Our target is a DUF7696 family protein from Geminicoccus, possibly just one domain of it: MTGIKVRSELSDEPVDIYSEAWRHECECRYVLDGLHSKESRNRWLYGSPDGAQPADGNFPRGCVAKIRGVEAADRIKAGVLDIIQSRKTRAAASS

We start from this minibinder of 92 residues: MSALERLLQEVAAASPEARRALRAVADALLHESPSTERKIARIRRRFGGSSQAVRLIDMIVKIYREEGRRHGLLGKLIVIPSVKQVVALADQ

Modelled complex:
């Protein structure tokens, strides 16, 4: 049985649903589409509504920066911005 | 073959009615709130005339929760976009 592939919004290529690339993209899509405000996205990634990063590196419990490290949170933030740009580009091209 | 892969194969072959039901459930799960269980029950009731829709609703909810239990947040998060992309392809 071949694995199921889906079209990535980030790469515009087919990706395996269990690939690291798809897992990363899915998390970015959740943050963008599932959370409704900058404050909610900041809480998800950094544990606070303003996205403040503690000087001692001790992030609040339950956020990405605490669970997986600040670099993972930063990559998701960058991926969210990349999806926004990709959607704007596609919308402009289809007009 | 994993339960998620089996779900996605069935979604790809699902009727337009069942795909509409799955999109509605996917949206309810994406925006989890204290009312999510009631929203899912209403969707299940609305599409109760389709046995395929009801079965697939039950599958996506079960798999979504099992992925969260087994793999934490990241595992849970692949379910919704994967279902949505397969529905989108089938609707083309």
């Amino acid at each position: 049985m071949t694995g199921i592939k889906v079209r990535s919004e980030l790469s515009d290529e087919p990706v395996d649903i269990y690939s690291e690339a798809w897992r990363h993209e899915c998390e970015c899509r959740y943050v963008l589409d599932g959370l409704h405000s900058k404050e909610s996205r900041n809480r998800w990634l950094y544990g606070s509504p303003d996205g403040a990063q503690p000087a001692d590196g001790n992030f609040p419990r339950g956020c990405v920066a605490k669970i997986r490290g600040v670099e993972a949170a930063d990559r998701i933030k960058a991926g969210v911005l990349d999806i926004i740009q990709s959607r704007k580009t596609r919308a402009a091209a289809s007009s | 073959m994993s339960a998620l892969e089996r779900l996605l194969q069935e979604v790809a072959a699902a009727s337009p009615e069942a795909r509409r039901a799955l999109r509605a459930v996917a949206d309810a799960l994406l925006h989890e709130s204290p009312s999510t269980e009631r929203k899912i029950a209403r969707i299940r009731r609305r599409f109760g005339g389709s046995s395929q829709a009801v079965r697939l609703i039950d599958m996506i909810v079960k798999i979504y929760r099992e992925e969260g239990r087994r793999h934490g947040l990241l595992g849970k998060l692949i379910v919704i976009p994967s279902v949505k992309q397969v529905v989108a392809l089938a609707d083309q």

The site on the target is largely helical, taking in Trp22, Arg23, Cys26, Glu27, Arg29, Tyr30, Asp33, Gly34 and Trp44. It also includes strand residues Val6 and Arg7, and loop residues such as Ile4, Ile17, Tyr18 and His36. The binder meets it with its first, second and fifth helices and nearby loops. Every structure and binding effect here is computed rather than measured, and may be mistaken.

We begin with L74Q, and with it in place the binder is predicted to underperform the current lead, our starting design. Leu74, in the binder's fifth helix, lies against the target's Glu27. The glutamine variant yields no reliable pose, so its contacts are unknown, but perhaps a polar amide is a poor partner for the carbon stem of that glutamate. We keep the leucine.

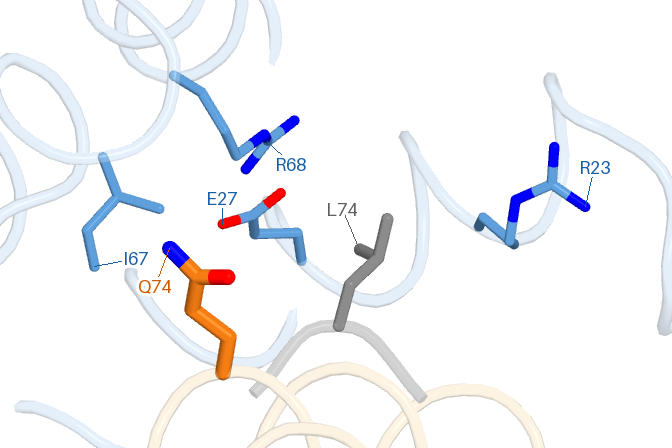
L74Q laid onto the earlier design's pose near target Arg23 and Glu27, with the old side chain gray, the new one orange and target residues blue. Only one of the repeated predictions is pictured each time, with dashes for its possible hydrogen bonds; the description keeps to bonds found in a majority of the models.

Next comes L30K, whose complex is likely looser than that of the current lead. Leu30, in the binder's second helix, rests on the target's Tyr30, Asp33 and Gly34. You might expect lysine to pair with the aspartate, but no trustworthy pose emerges. My inference is that the tyrosine ring and the bare backbone at the glycine suit a nonpolar neighbor. Leu30 stays.

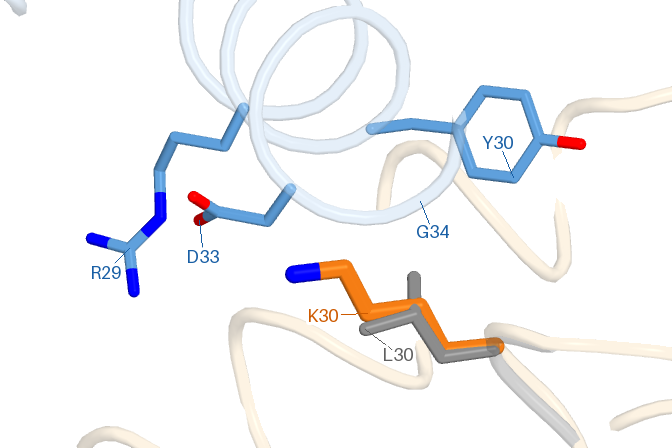
L30K laid onto the earlier design's pose, with target Arg29, Tyr30, Asp33 and Gly34.

In round three, the S82G variant is predicted to engage the target less strongly than the current lead does. Ser82, in the binder's fifth helix, hydrogen-bonds to the target's Trp22. Again the variant cannot be placed with confidence. Glycine has no hydroxyl to offer and tends to loosen helices, and either could matter. The starting design remains our lead.

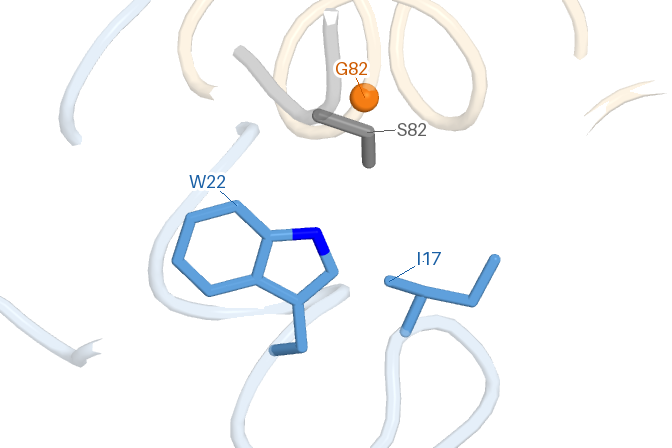
S82G laid onto the earlier design's pose, with target Ile17 and Trp22.

The L89D variant looks, in the model, like a far better binder than the current lead. Leu89, late in the fifth helix, has no lasting contact with the target, whereas aspartate hydrogen-bonds to the backbone of target Arg7. A carboxylate is a good acceptor for a backbone NH, so an idle side chain has plausibly become an anchor on the strand. Elsewhere, binder Gln9 picks up target Ile4, while binder Leu4 and Pro81 lose their packing with target Ile17 and Trp22, respectively. We carry L89D forward.

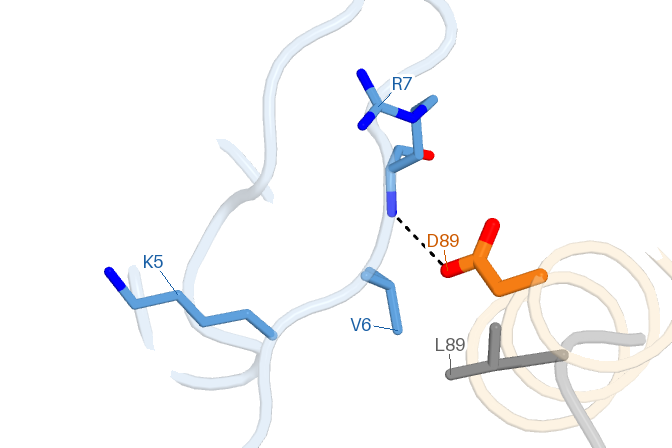
L89D beside target Lys5, Val6 and Arg7.

With L4Y in place, the binder is predicted to roughly match the current lead. In that lead, Leu4 of the first helix only grazes the target's Tyr18. Tyrosine brushes target Ile17, Tyr18 and Trp22 without settling on any, so the ring seems to fit but add little. Binder Glu5 gains a hydrogen bond to target Tyr18, and binder Ile78 gains packing with target Cys26, with no clear benefit. We stay with leucine.

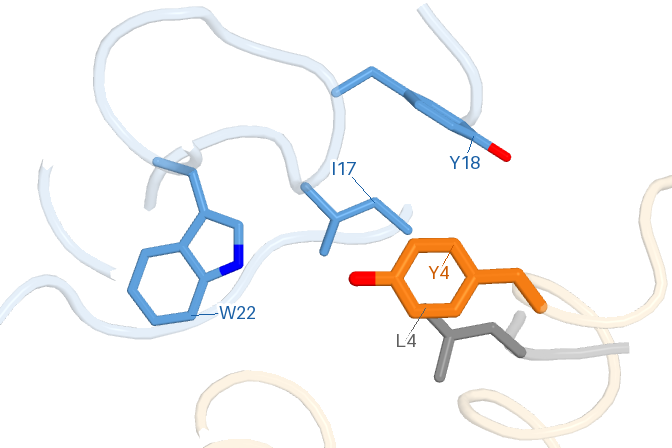
L4Y near target Ile17, Tyr18 and Trp22.

Now take Q85R, where the complex is likely far looser than with the current lead. Gln85, in the binder's fifth helix, nestles against target Val6, Arg7 and Trp22 and hydrogen-bonds to Arg29. Arginine keeps only the Val6 contact, and the binder's Asp89 loses its bond to the strand, though its Leu4 regains target Ile17. A long, positive side chain probably sits badly between the target's own arginines and disturbs its neighbor too. The replacement is dropped.

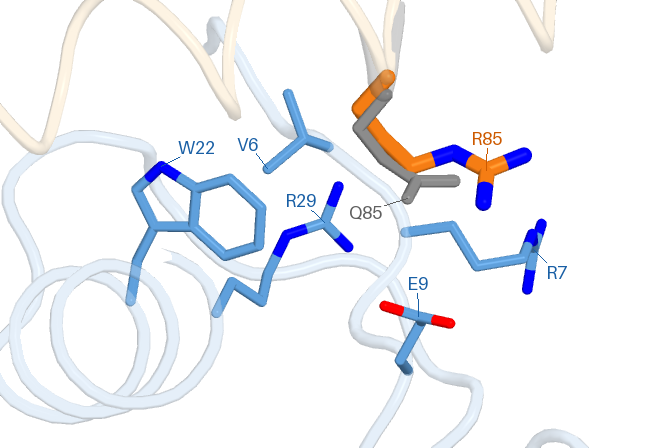
Q85R among target Val6, Arg7, Glu9, Trp22 and Arg29.

In round seven, the L73F variant is predicted to engage the target more strongly than the current lead does. Leu73, early in the fifth helix, touches the target's Trp44. Phenylalanine keeps that contact and reaches target Tyr30 as well, which suggests that a broad ring suits the space by these aromatic side chains. Binder Leu4, Leu77 and Ile78 also gain contacts with target Ile17, Cys26 and Tyr18, respectively, while binder Pro81 leaves target Arg29. Phe73 joins Asp89 in the lead.

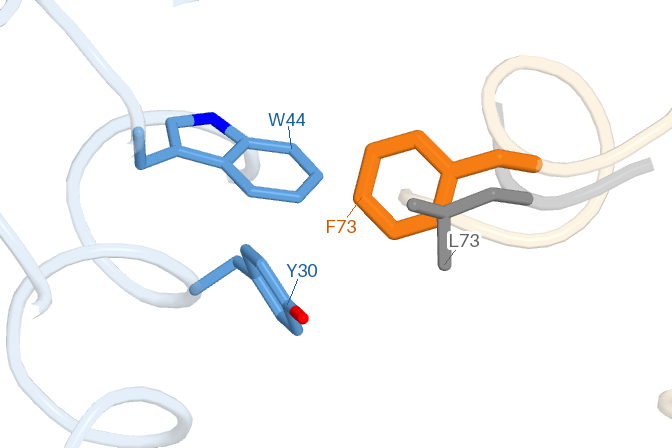
L73F with target Tyr30 and Trp44.

The L4E variant looks like a far worse binder than the current lead, by prediction. The binder's Leu4 now leans on the target's Ile17, and glutamate finds no stable contact at all. Farther off, binder Leu77 loses target Cys26 and Glu27, and binder Ile78 loses target Tyr18, although Pro81 returns to target Arg29. Since tyrosine is tolerated here, the trouble is probably a charge beside a hydrophobic patch. Leu4 is retained.

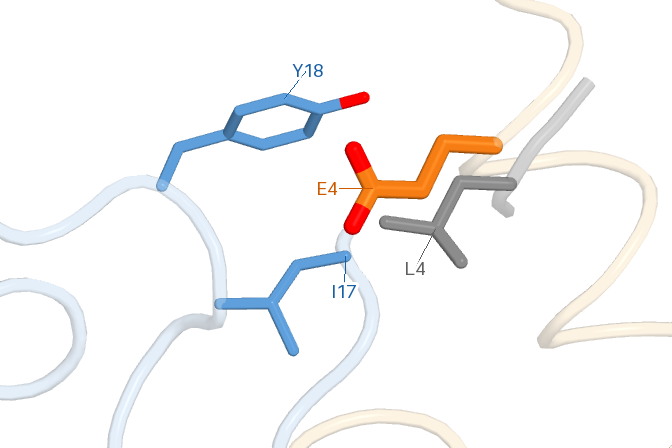
L4E near target Ile17 and Tyr18.

With L77F in place, the binder is expected to fall far short of the current lead. Leu77, in the fifth helix, fits against target Cys26 and Glu27. Phenylalanine gives up both for target Tyr30, and the binder's neighboring Ile78 comes away from target Tyr18 and Trp22, while Pro81 picks up target Arg29. The ring may simply be too bulky where the helices meet. We leave Leu77 as it is.

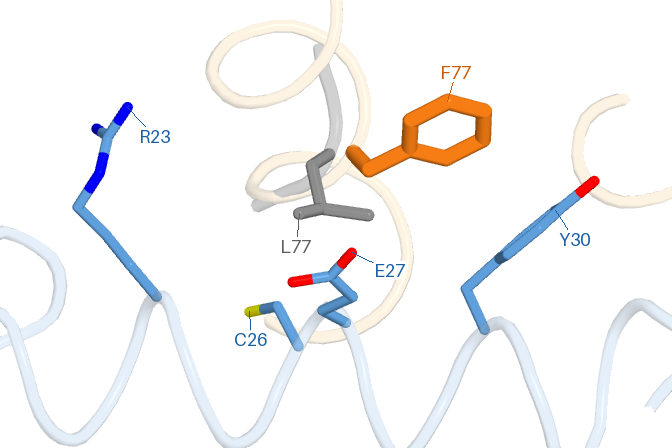
L77F with target Arg23, Cys26, Glu27 and Tyr30.

For S82A, the complex is likely much looser than with the current lead. The binder's serine hydrogen-bonds to target Trp22, whereas alanine only skims Trp22 and Val6. Here too, binder Ile78 loses target Tyr18 and Trp22 as Pro81 gains target Arg29. Remember that glycine also fares poorly at this position. Alanine is comfortable in a helix, so the missing hydroxyl is the likeliest common explanation. Ser82 stays.

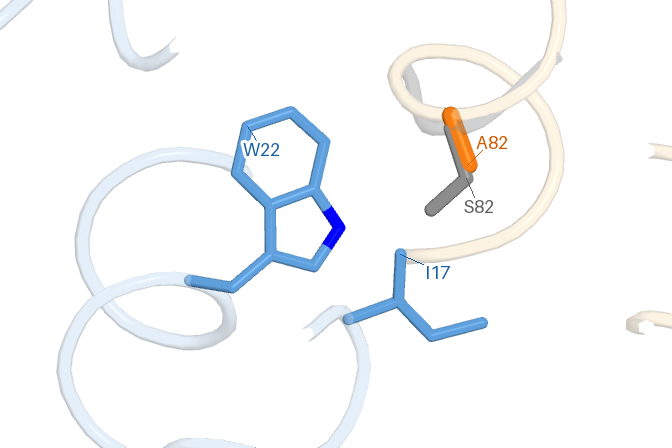
S82A beside target Ile17 and Trp22.

In round eleven, the H31Q variant is predicted to engage the target about as strongly as the current lead does. His31, in a binder loop, lies against target Gly34 and His36 and hydrogen-bonds to the latter. Glutamine keeps Gly34 and bonds to the backbone of target Asp33 instead. Binder Leu4, Gln9 and Leu30 lose contacts with target Ile17, Ile4 and Tyr30, respectively, at no evident cost. This loop position seems adaptable, and we keep the histidine.

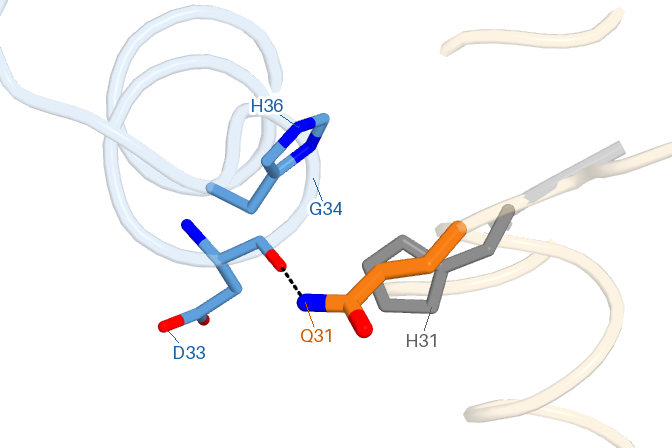
H31Q with target Asp33, Gly34 and His36.

The P81F variant looks, as modelled, like a better binder than the current lead. Pro81, in the fifth helix, touches only target Cys26 at this stage. Phenylalanine spreads across target Cys26, Arg29 and Tyr30. The ring presumably fills room that proline leaves empty, and restoring a backbone NH may help the helix too. Binder Leu74 gains target Arg23, while binder Leu77 loses target Glu27 and binder Ile78 loses target Tyr18 and Trp22. The lead now carries L89D, L73F and P81F.

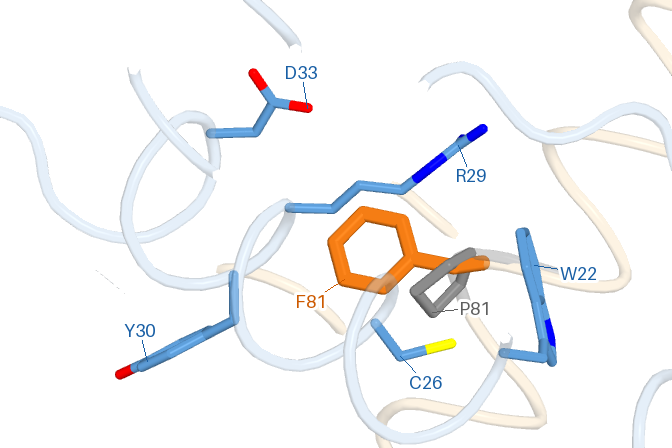
P81F among target Trp22, Cys26, Arg29, Tyr30 and Asp33.

With L77I in place, the binder is predicted to perform on a par with the current lead. Leu77 now contacts target Cys26 and Tyr30. Isoleucine holds both and adds target Glu27, and binder Ile78 reaches target Cys26. Set beside the phenylalanine result, this suggests that size matters more here than branching. The lead is unchanged.

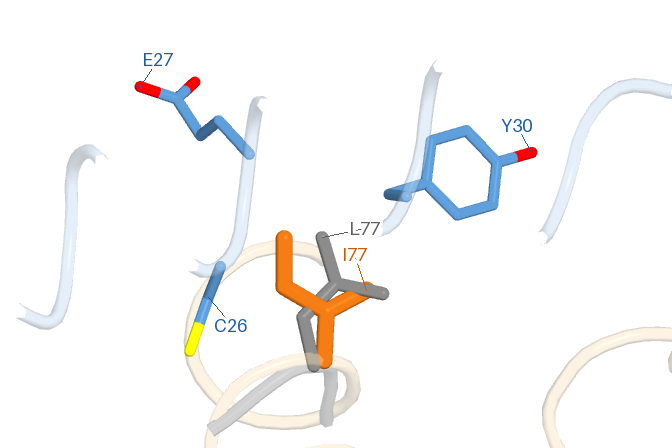
L77I with target Cys26, Glu27 and Tyr30.

With L74I, the complex is likely about as tight as with the current lead. The binder's Leu74 lies along target Arg23, and isoleucine touches both Arg23 and Glu27. Either side chain can presumably cover the carbon stems of these charged residues, and the added contact brings no clear gain. We do not adopt it.

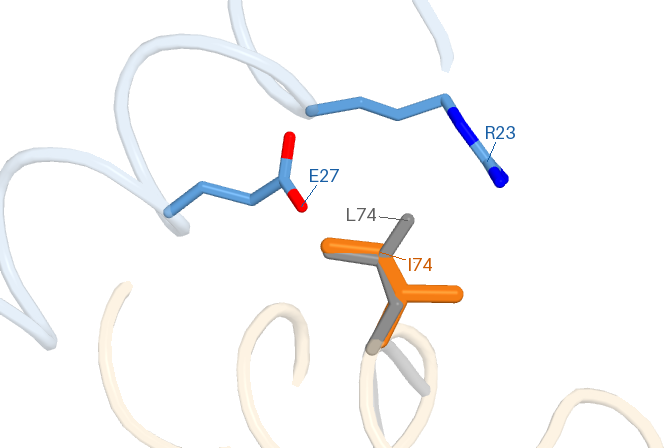
L74I beside target Arg23 and Glu27.

In round fifteen, the H31A variant is predicted to engage the target roughly as strongly as the current lead does. Alanine gives up the histidine's packing with target Gly34 and His36, and its hydrogen bond, with nothing lasting in their place. Together with the glutamine result, this implies that those contacts contribute little. So a hydrogen bond in a model need not be an important one. His31 remains.

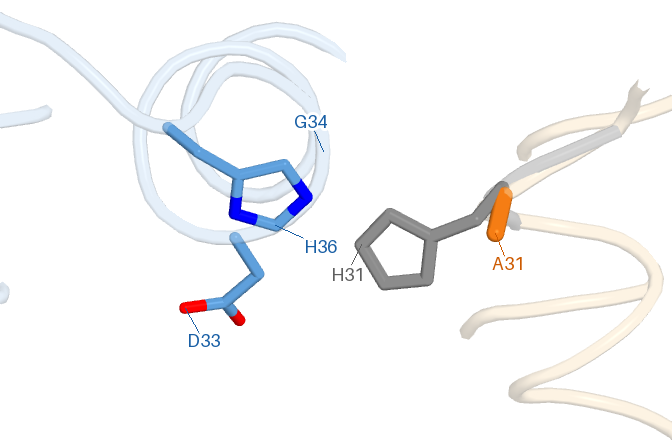
H31A near target Asp33, Gly34 and His36.

The L74F variant looks, computationally, like neither a better nor a worse binder than the current lead. Where the binder's leucine contacts target Arg23, phenylalanine contacts Arg23 and Glu27, just as isoleucine does. Given the earlier setback with glutamine, this position seems to want a nonpolar side chain without caring much about its shape. Leucine stays.

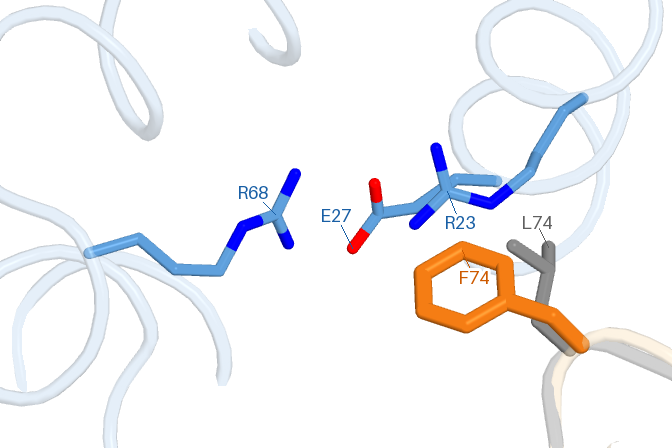
L74F with target Arg23, Glu27 and Arg68.

The best design overall, then, carries L73F, P81F and L89D. Its interface is modelled with confidence, and it is predicted to bind far better than our starting point. Here is its sequence: MSALERLLQEVAAASPEARRALRAVADALLHESPSTERKIARIRRRFGGSSQAVRLIDMIVKIYREEGRRHGFLGKLIVIFSVKQVVADADQ

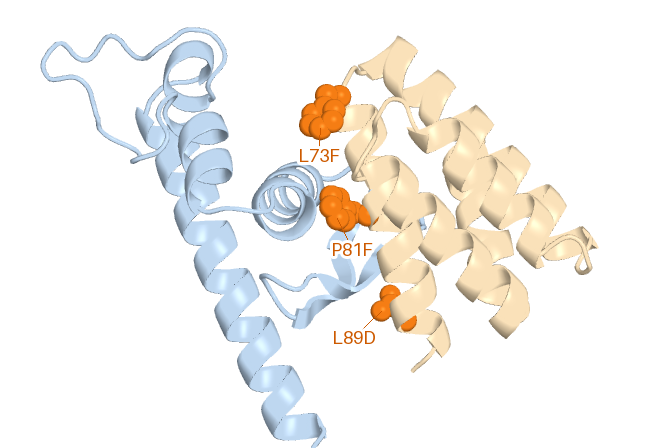
The whole final complex, with the target pale blue, the binder pale orange and the side chains that differ from the start as orange spheres.

So what does this target want? The predictions favor a binder whose fifth helix carries the interface, hydrophobic along one stretch and polar along the next. They favor phenylalanine at binder position 73, against target Tyr30 and Trp44, and at 81, over target Cys26, Arg29 and Tyr30. Between those rings, position 77 suits leucine or isoleucine, while 74 accepts leucine, isoleucine or phenylalanine. Then come the polar partners: binder Ser82 for target Trp22, Gln85 for target Arg29, and Asp89 for the backbone of target Arg7.

Beyond that helix, the predictions favor leucine at binder position 30 and leucine or tyrosine at 4, and leave 31 fairly free. They argue against glutamate at 4, lysine at 30, glutamine at 74, a bulky ring at 77, arginine at 85, and losing the hydroxyl at 82.